Interviewer: The target is a Nitrospirota toxin, or possibly one domain of it: MVVNWDNDKNLQLKKERDITFEQVLIAIETGGLLDILDHPSKEGYPDQVVFLVRVNDYVYAVPTVIKKEEFFLKTIYPSRKYTDLYLPGNRRKKYED

The starting antibody Fv, numbered sequentially along its heavy (H:) and light (L:) chains, is: VH: QVQLVQSGAEVKKPGSSVKVSCKASGGSSDDNVISWVRQAPGQGLEWMGSIDMVFGITNYAQKFQGRVTITADESTSTAYMELSSLRSEDTAVYYCAREEDFSLAHWGQGTLVTVSS VL: DIQMTQSPSSVSASVGDRVTITCRASQGINKGLNWYQQKPGKAPKLLIYAADSLQSGVPSRFSGSGSGTDFTLTISSLQPEDFATYYCQQSKYFPTFGQGTKVEIK

In silico complex, binder last:
């Protein structure tokens, strides 16, 4: 099984959002994968899912395309909804800012 | 080239809802996020929320959580923003904008929503 | 949410002046900072992304700088078409805008 991503996208994520696909991969491998959500229209898009991944006490939504031997990570979104759901104590820390 | 065309102006009564559409054309298939940003008369820009039109992932500003619903129809490349329980302070121009490289690079023409009794 | 504070609120300036607008984030945002120009009755226009990258089609008199919490937009020689309101916006988390800086004719 191979995990891939666009390198230019990864550099932009690091530069602008201080998060990388490497961090997501490490989090998945160390027990941070919280859930896998189907595409809203999974009949038309059975190979598209969203990984919910805990990184540094926050939850991220990672849209992913699944091919036969490959997970291709598209991008990394912060998720307020799933952070509140899985990590409710961290909501107070976030909002002190 | 990217174009975003929004539905026309609306006049609403307090307590009602409004649904604004935004049809996107052109652009890269790698840029799927539409954001909604509003601007009250004489005021600044206020992000309301966003949707990834392909994966359906949404986020909402805390202020609008519970009152705003953002949806998309990928087959028609159209995003929708519905704001409920309207108040007079919701009178504003509502913009949709398409994200490129984490910036709002392309904007619709704006939709004026007026809330008055 | 990340608070964005712009300074100044307005600038009165003449054609040819160097104009500097600052933006401060309430927490570190790396280079996740964009600048927009807006003229009355028009949608905002992206000028600078990723703190210091010039958007295609934007004149080179516009430049951005900064990282972390403190950012600057500079117009090196103000032109008549640059009289507008300018907004910063952070993209590290859920987008938030500064309150705007109006650049007007002296």
């Amino acid at each position: 099984m191979v995990v891939n991503w666009d390198n230019d996208k990864n550099l932009q994520l690091k530069k602008e959002r201080d998060i990388t696909f490497e961090q997501v991969l490490i989090a998945i491998e160390t027990g941070g994968l919280l859930d896998i959500l189907d595409h809203p229209s999974k009949e038309g898009y059975p190979d598209q899912v969203v990984f919910l991944v805990r990184v540094n006490d926050y939850v991220y939504a990672v849209p992913t395309v699944i091919k036969k031997e490959e997970f291709f990570l598209k991008t990394i979104y912060p998720s307020r909804k799933y952070t509140d759901l899985y990590l409710p104590g961290n909501r107070r820390k976030k909002y002190e800012d | 080239q990217v174009q975003l065309v929004q539905s026309g102006a609306e006049v609403k009564k307090p307590g009602s809802s409004v649904k604004v559409s935004c049809k996107a054309s052109g652009g890269s298939s790698d840029d799927n996020v539409i954001s909604w940003v509003r601007q009250a008369p004489g005021q600044g820009l206020e992000w309301m929320g966003s949707i990834d039109m392909v994966f359906g992932i949404t986020n909402y500003a805390q202020k609008f959580q519970g009152r705003v619903t953002i949806t998309a129809d990928e087959s028609t490349s159209t995003a929708y923003m519905e704001l409920s329980s309207l108040r007079s302070e919701d009178t504003a121009v509502y913009y949709c904008a398409r994200e490129e490289d984490f910036s709002l690079a392309h904007w619709g023409q704006g939709t004026l929503v007026t809330v008055s009794s | 949410d990340i608070q964005m504070t712009q300074s100044p609120s307005s600038v009165s300036a003449s054609v040819g002046d160097r104009v500097t607008i600052t933006c401060r984030a309430s927490q570190g945002i790396n280079k996740g900072l964009n600048w927009y120009q807006q003229k009355p009755g028009k949608a905002p226009k992206l000028l600078i992304y990723a703190a210091d990258s010039l958007q295609s089609g934007v004149p080179s008199r516009f430049s951005g700088s900064g990282s972390g919490t403190d950012f600057t937009l500079t117009i090196s020689s103000l032109q008549p078409e640059d009289f507008a309101t300018y907004y910063c916006q952070q993209s590290k988390y859920f987008p938030t805008f500064g309150q705007g800086t109006k650049v007007e004719i002296k």

Designer: Every structure and binding change here is a computed prediction, not a measurement.

Interviewer: Does the first trial, H:D30L, leave binding better or worse than the starting design?

Designer: Worse, by prediction. In CDR-H1, H:D30 forms a salt bridge with the target's K74 (target residues carry no prefix). Leucine has no charge to offer and finds no steady partner. H:D31 gains a bridge to K9, which apparently does not compensate.

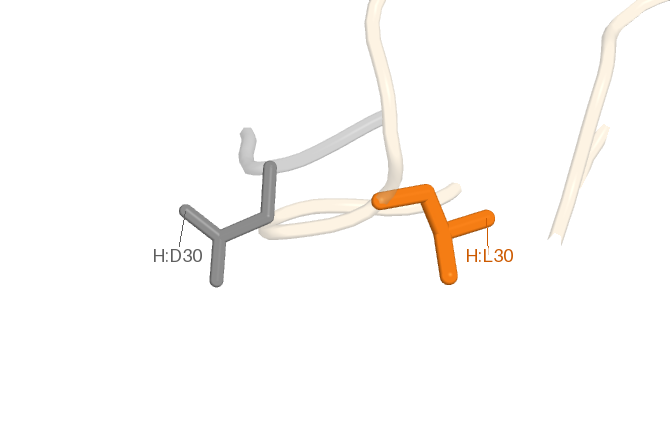
H:D30L, with the old binder overlaid on the new pose, has the old side chain in gray and the new in orange, while target residues, blue in these close-ups, are too distant to be drawn. Each close-up shows one of several predicted models, with close polar atoms joined by dashes; the discussion ignores those that don't recur across predictions.

Interviewer: Assume H:N59Y is introduced. Is binding predicted to drop?

Designer: Yes, sharply. H:N59, in CDR-H2, hydrogen-bonds to the backbone of P78. With tyrosine the model cannot place the binder reliably, so its contacts are unknown. A bulky ring may not fit where a small amide reaches the backbone.

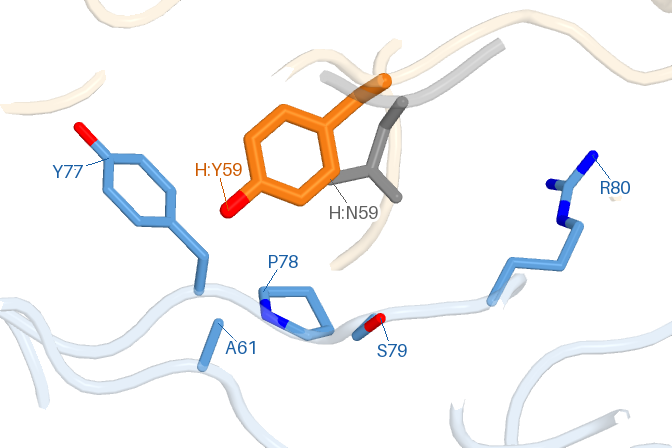
H:N59Y is shown with target Y77, P78, S79 and R80.

Interviewer: Is the version with H:D30E and H:M53R a better binder?

Designer: Yes, it is predicted to be, and it becomes the best design so far. Glutamate keeps the K74 salt bridge with a longer reach. At H:53, in CDR-H2, neither methionine nor arginine touches the target steadily, and L:Y93 loses contact with P78. The contacts do not explain the gain, and neither swap can take the credit alone.

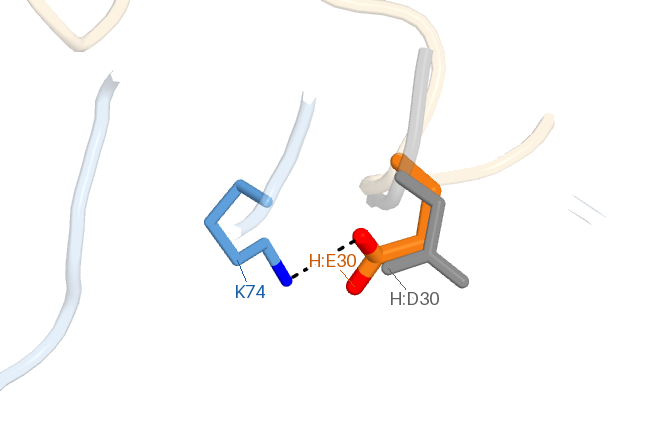
H:D30E is shown with target K74.

Interviewer: Claim: H:F55L improves on that design. Agree or disagree?

Designer: Disagree; predicted binding is far weaker. The ring of H:F55, in CDR-H2, lies against Q48, V50 and P63. Leucine keeps P63 and touches H39, but leaves the other two. Despite new contacts elsewhere, H:I57 loses V50 and A61, and H:V54 loses its backbone hydrogen bond to H39. Leucine seems too small to seat this loop on the target's strands.

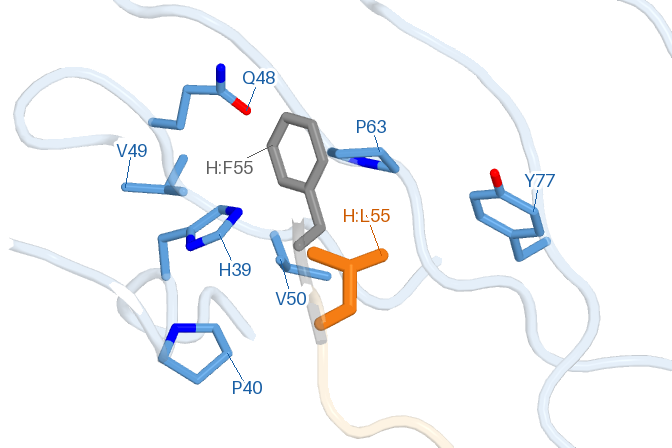
H:F55L is shown with target H39, Q48, V50 and P63.

Interviewer: If H:F55D and L:G32N are the only differences from the best design so far, does binding stay the same?

Designer: No, it is predicted to fall steeply, and no dependable pose emerges. Aspartate puts a charge where the ring meets a largely nonpolar patch. Asparagine adds a side chain in CDR-L1, where glycine just grazes K15 and E16. Either could be responsible.

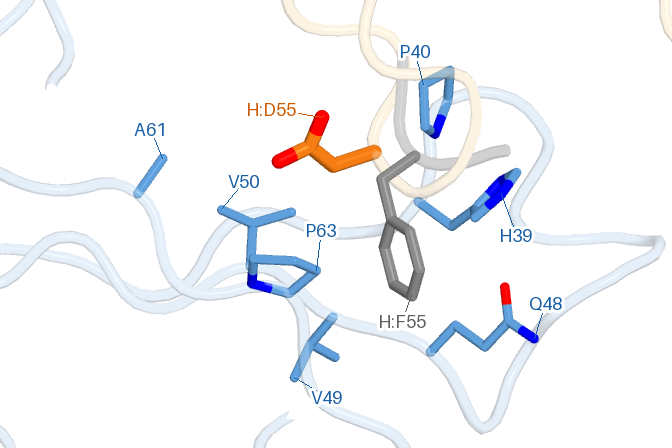
H:F55D, laid onto the earlier design's pose, is shown with target Q48, V50 and P63.

Interviewer: Tell me whether H:I57M makes binding better or worse.

Designer: Worse, the model says. H:I57, in CDR-H2, nestles among V50, A61, P63 and Y77. Methionine keeps V50 and Y77 but trades A61 and P63 for L37 and Y82. Both side chains are hydrophobic, so the compact, branched shape of isoleucine probably matters.

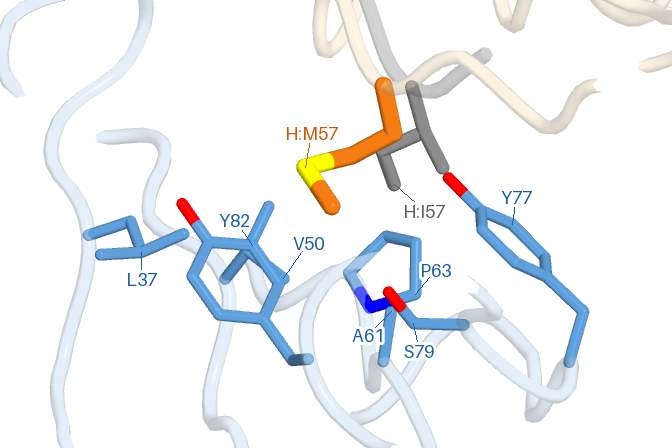
H:I57M is shown with target L37, V50, A61, P63, Y77 and Y82.

Interviewer: Suppose H:F55Y and H:E99D go in together. Is a drop expected?

Designer: Yes, predicted binding drops. Tyrosine keeps the ring's contacts, adds H39 and hydrogen-bonds to Q48. In CDR-H3, H:E99 only brushes R17, and the shorter aspartate has no lasting target contact. Moving that negative charge away from the arginine could be the cost, but this trial cannot separate the swaps.

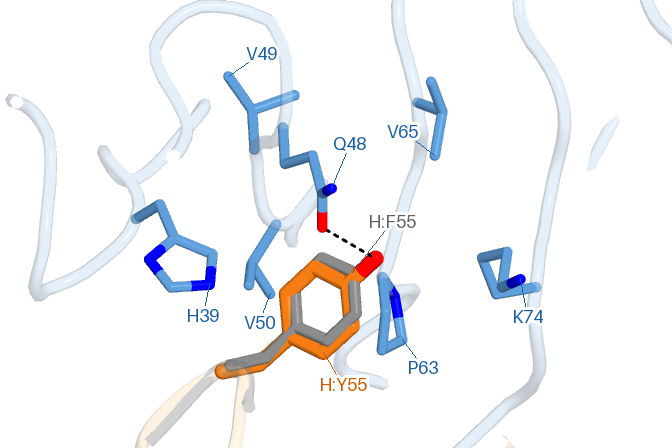
H:F55Y is shown with target H39, Q48, V50 and P63.

Interviewer: Do H:I57A and H:N59W together make a better binder?

Designer: No, a far poorer one by prediction, with no trustworthy pose. Alanine removes most of the side chain that fills the space among V50, A61, P63 and Y77. Tryptophan replaces an asparagine that, in the best design so far, bonds to the backbones of P78 and R80. A cavity and crowding are both plausible.

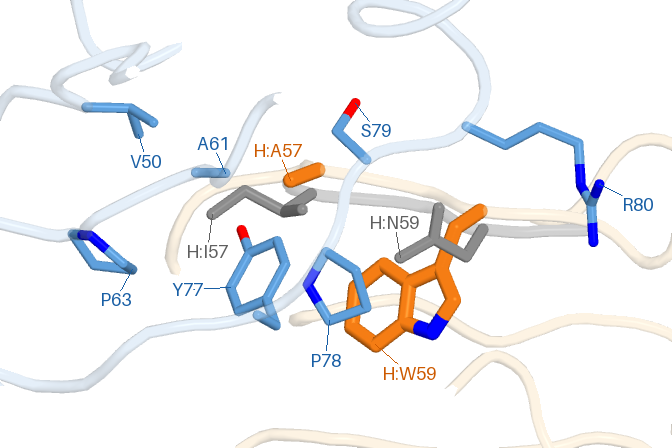
H:I57A and H:N59W are shown with target V50, A61, P63, Y77, P78 and R80.

Interviewer: Claim: H:V33A beats the best design so far. Do you agree?

Designer: No, it is modelled to bind worse. H:V33, in CDR-H1, rests against Y77, whereas alanine hardly reaches it. Losing two methyl groups probably leaves that target ring less well covered.

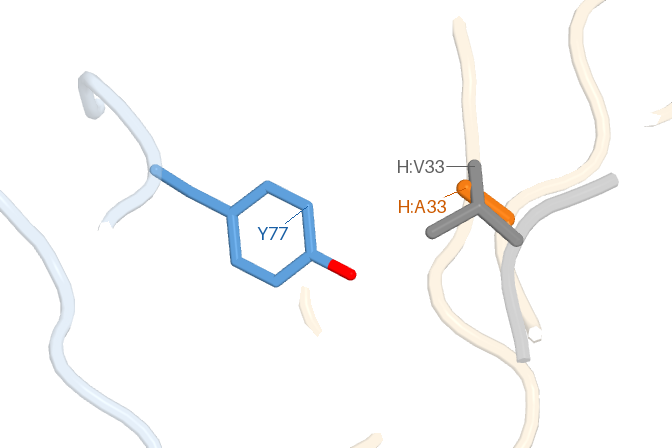
H:V33A is shown with target Y77.

Interviewer: With only L:D52G and L:F94L changed, does binding hold level?

Designer: No, it is predicted to decrease. Glycine removes a salt bridge from CDR-L2 to K15. In CDR-L3, L:F94 spreads across Y58, P78, S79 and R80, while leucine keeps only R80. H:Q62 gains contact with R80, but H:N59 loses its bond there. Both swaps give something up, so the blame stays unassigned.

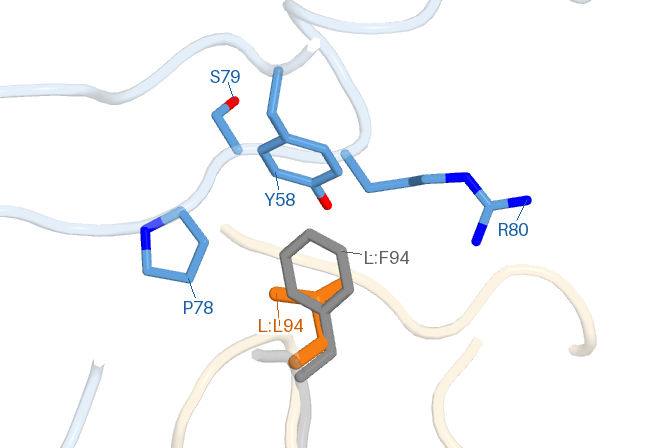
L:F94L is shown with target Y58, P78, S79 and R80.

Interviewer: Does L:G32Q leave binding better or worse?

Designer: Much worse in the prediction, and the binder's placement becomes uncertain. Glycine sits at the edge of contact with K15 and E16. There may be no room for a side chain against this helix, or the loop may need glycine's flexibility. Either would also fit the earlier pair containing L:G32N.

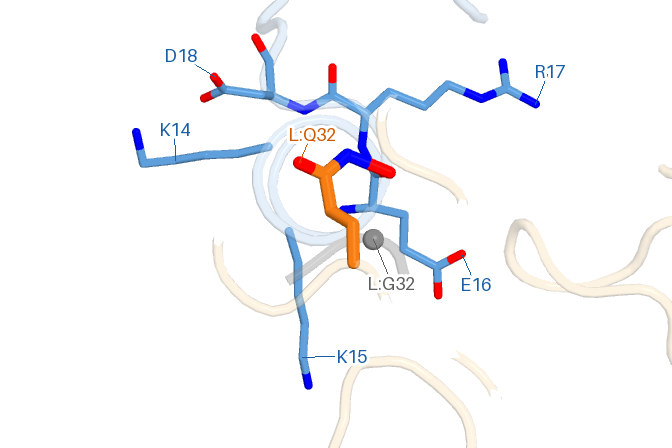
L:G32Q is shown with target K14 through D18.

Interviewer: Assume H:F55Y is made alone. Does predicted binding fall?

Designer: No, it stays about level, and the best design so far keeps phenylalanine. Tyrosine again holds Q48, V50 and P63, adding H39 and a hydrogen bond to Q48. The aromatic ring seems to be what counts, and the hydroxyl's bond may only repay the cost of shedding water. This points to H:E99D as the likely liability in the earlier pair.

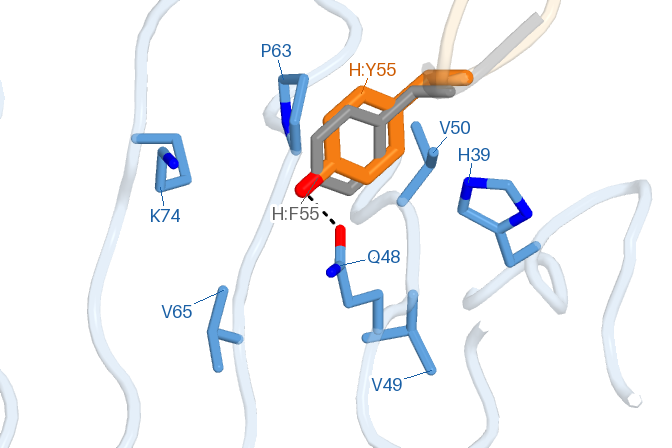
H:F55Y is shown with target H39, Q48, V50 and P63.

Interviewer: Is the H:V33K version a better binder than the best design so far?

Designer: No, it is predicted to be much poorer. Lysine touches Y77 as valine does, but brings its positive charge close to R17, so repulsion is the likely cause. Taken with alanine, this suggests the position needs enough nonpolar bulk for Y77 and no positive charge.

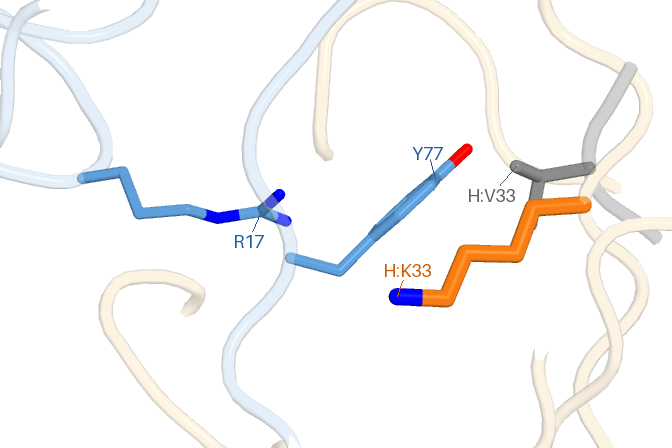
H:V33K is shown with target R17 and Y77.

Interviewer: Claim: L:N30K with L:F94L is an improvement. Agree or disagree?

Designer: Disagree; the pair is computed to bind worse. In CDR-L1, lysine exchanges asparagine's hydrogen bond to the K14 backbone for packing and a salt bridge with D18. Leucine again keeps only R80, and H:Y60 loses its backbone bond to that residue. L:F94L appears in two weaker pairs, which casts suspicion on it without isolating it.

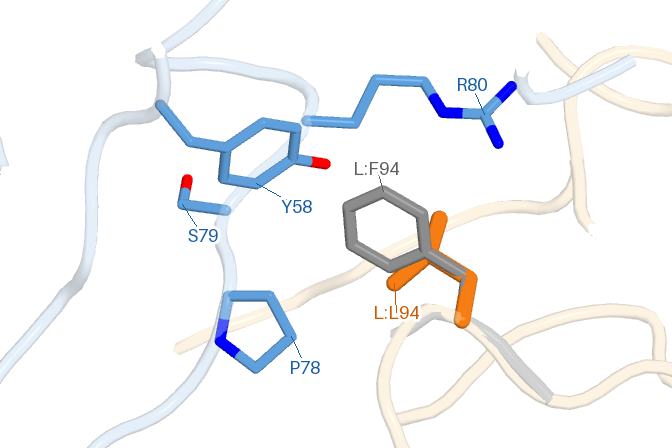
L:F94L is shown with target Y58, P78, S79 and R80.

Interviewer: If H:G56V is the only difference, does binding remain the same?

Designer: No, it is predicted to increase, making this the best design so far. The CDR-H2 glycine scarcely meets P40, while valine packs against its ring. Next door, H:F55 extends to T64 and K74, and L:Y93 regains P78. Valine probably fills a nonpolar gap and helps settle the loop.

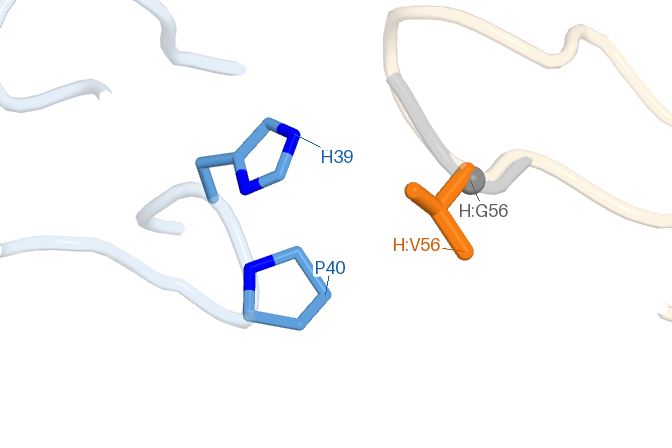
H:G56V is shown with target H39 and P40.

Interviewer: Tell me how H:T58P compares with that design, better or worse.

Designer: Far worse, as modelled, with no reliable pose. H:T58 has no steady target contact, so a lost interaction cannot explain it. Proline restricts the backbone and removes its hydrogen-bond donor, which may displace the neighbouring contact residues H:I57 and H:N59.

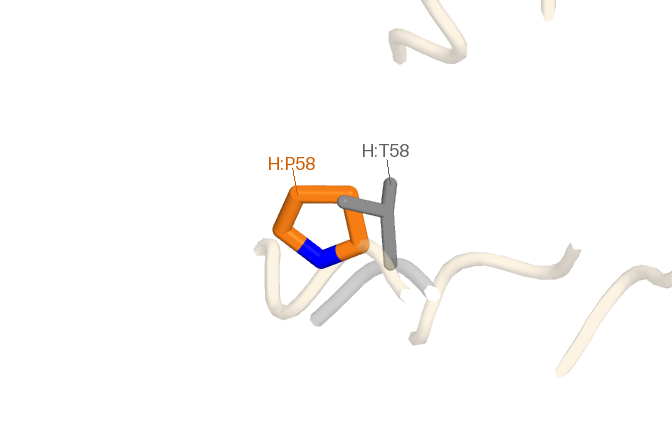
H:T58P is shown with no target residue near enough to be drawn.

Interviewer: Assume H:F55Y and H:N59H are combined. Is binding expected to drop?

Designer: Yes, by a large margin in the prediction. Tyrosine keeps Q48, V50 and P63 and adds V49, but lacks the T64 and K74 contacts. Histidine touches Y77 and keeps the P78 backbone bond, but loses the one to R80. H:I57 also leaves A61 and P63. Histidine is the likelier culprit, since every ring tried at H:59 accompanies a large loss, though tyrosine's earlier neutral result predates H:V56.

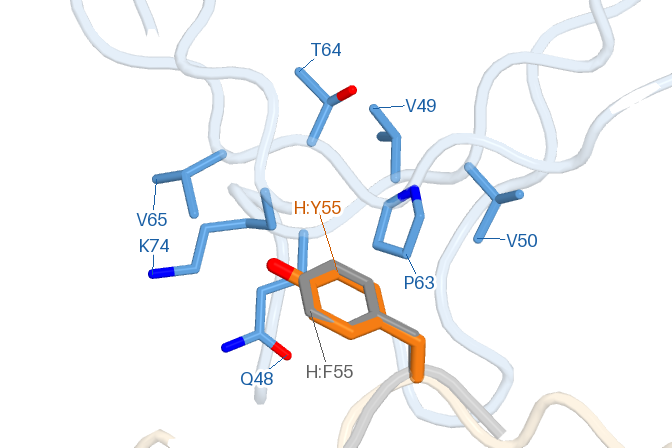
H:F55Y is shown with target Q48, V49, V50, P63, T64 and K74.

Interviewer: Does L:Y93W give a better binder than the best design so far?

Designer: Yes, the prediction favors it, and it is kept. In CDR-L3, tyrosine touches only P78, while tryptophan also reaches the target's Y58 and Y60. H:D101 gains a hydrogen bond to Q12. The wider aromatic contact seems to outweigh the loss of the H:N59 bond to R80 and two salt bridges, H:E99 to R17 and L:K92 to D18.

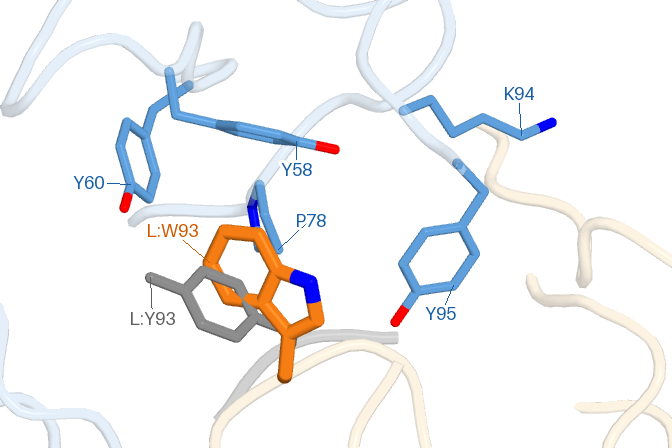
L:Y93W is shown with target Y58, Y60 and P78.

Interviewer: Which design is best overall?

Designer: That one, carrying H:D30E, H:M53R, H:G56V and L:Y93W. It is predicted to bind far better than the start, and its interface is modelled with confidence.

Its sequence is: VH: QVQLVQSGAEVKKPGSSVKVSCKASGGSSEDNVISWVRQAPGQGLEWMGSIDRVFVITNYAQKFQGRVTITADESTSTAYMELSSLRSEDTAVYYCAREEDFSLAHWGQGTLVTVSS VL: DIQMTQSPSSVSASVGDRVTITCRASQGINKGLNWYQQKPGKAPKLLIYAADSLQSGVPSRFSGSGSGTDFTLTISSLQPEDFATYYCQQSKWFPTFGQGTKVEIK

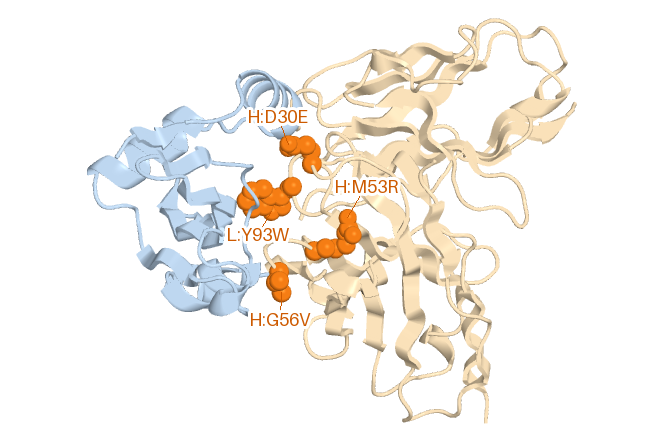
The final complex has the target in pale blue, the binder in pale orange and the side chains that differ from the start as orange spheres.

Interviewer: What does this target want from a binder?

Designer: The predictions favor well-fitted hydrophobic side chains in CDR-H2: an aromatic ring at H:55 over Q48, V50 and P63, valine at H:56 against P40, and isoleucine at H:57 between that patch and Y77. Valine at H:33 also covers Y77. Around P78, they favor tryptophan at L:93, probably phenylalanine at L:94, and a small asparagine at H:59 to bond with the backbone.

An acidic residue at H:30 suits K74, and glutamate looks safer than aspartate at H:99. Along the target's helix, H:F102 spans K9, Q12, L13, E16 and R17, though no trial tests it, and glycine is favored at L:32.

The predictions argue against shrinking the hydrophobic anchors, putting rings at H:59, adding bulk at L:32, placing a positive charge at H:33 beside R17, or introducing proline at H:58. An extra hydrogen bond or salt bridge is no guarantee of better predicted binding, while added packing on P40, Y58 and Y60 accompanies the clearest single-swap gains.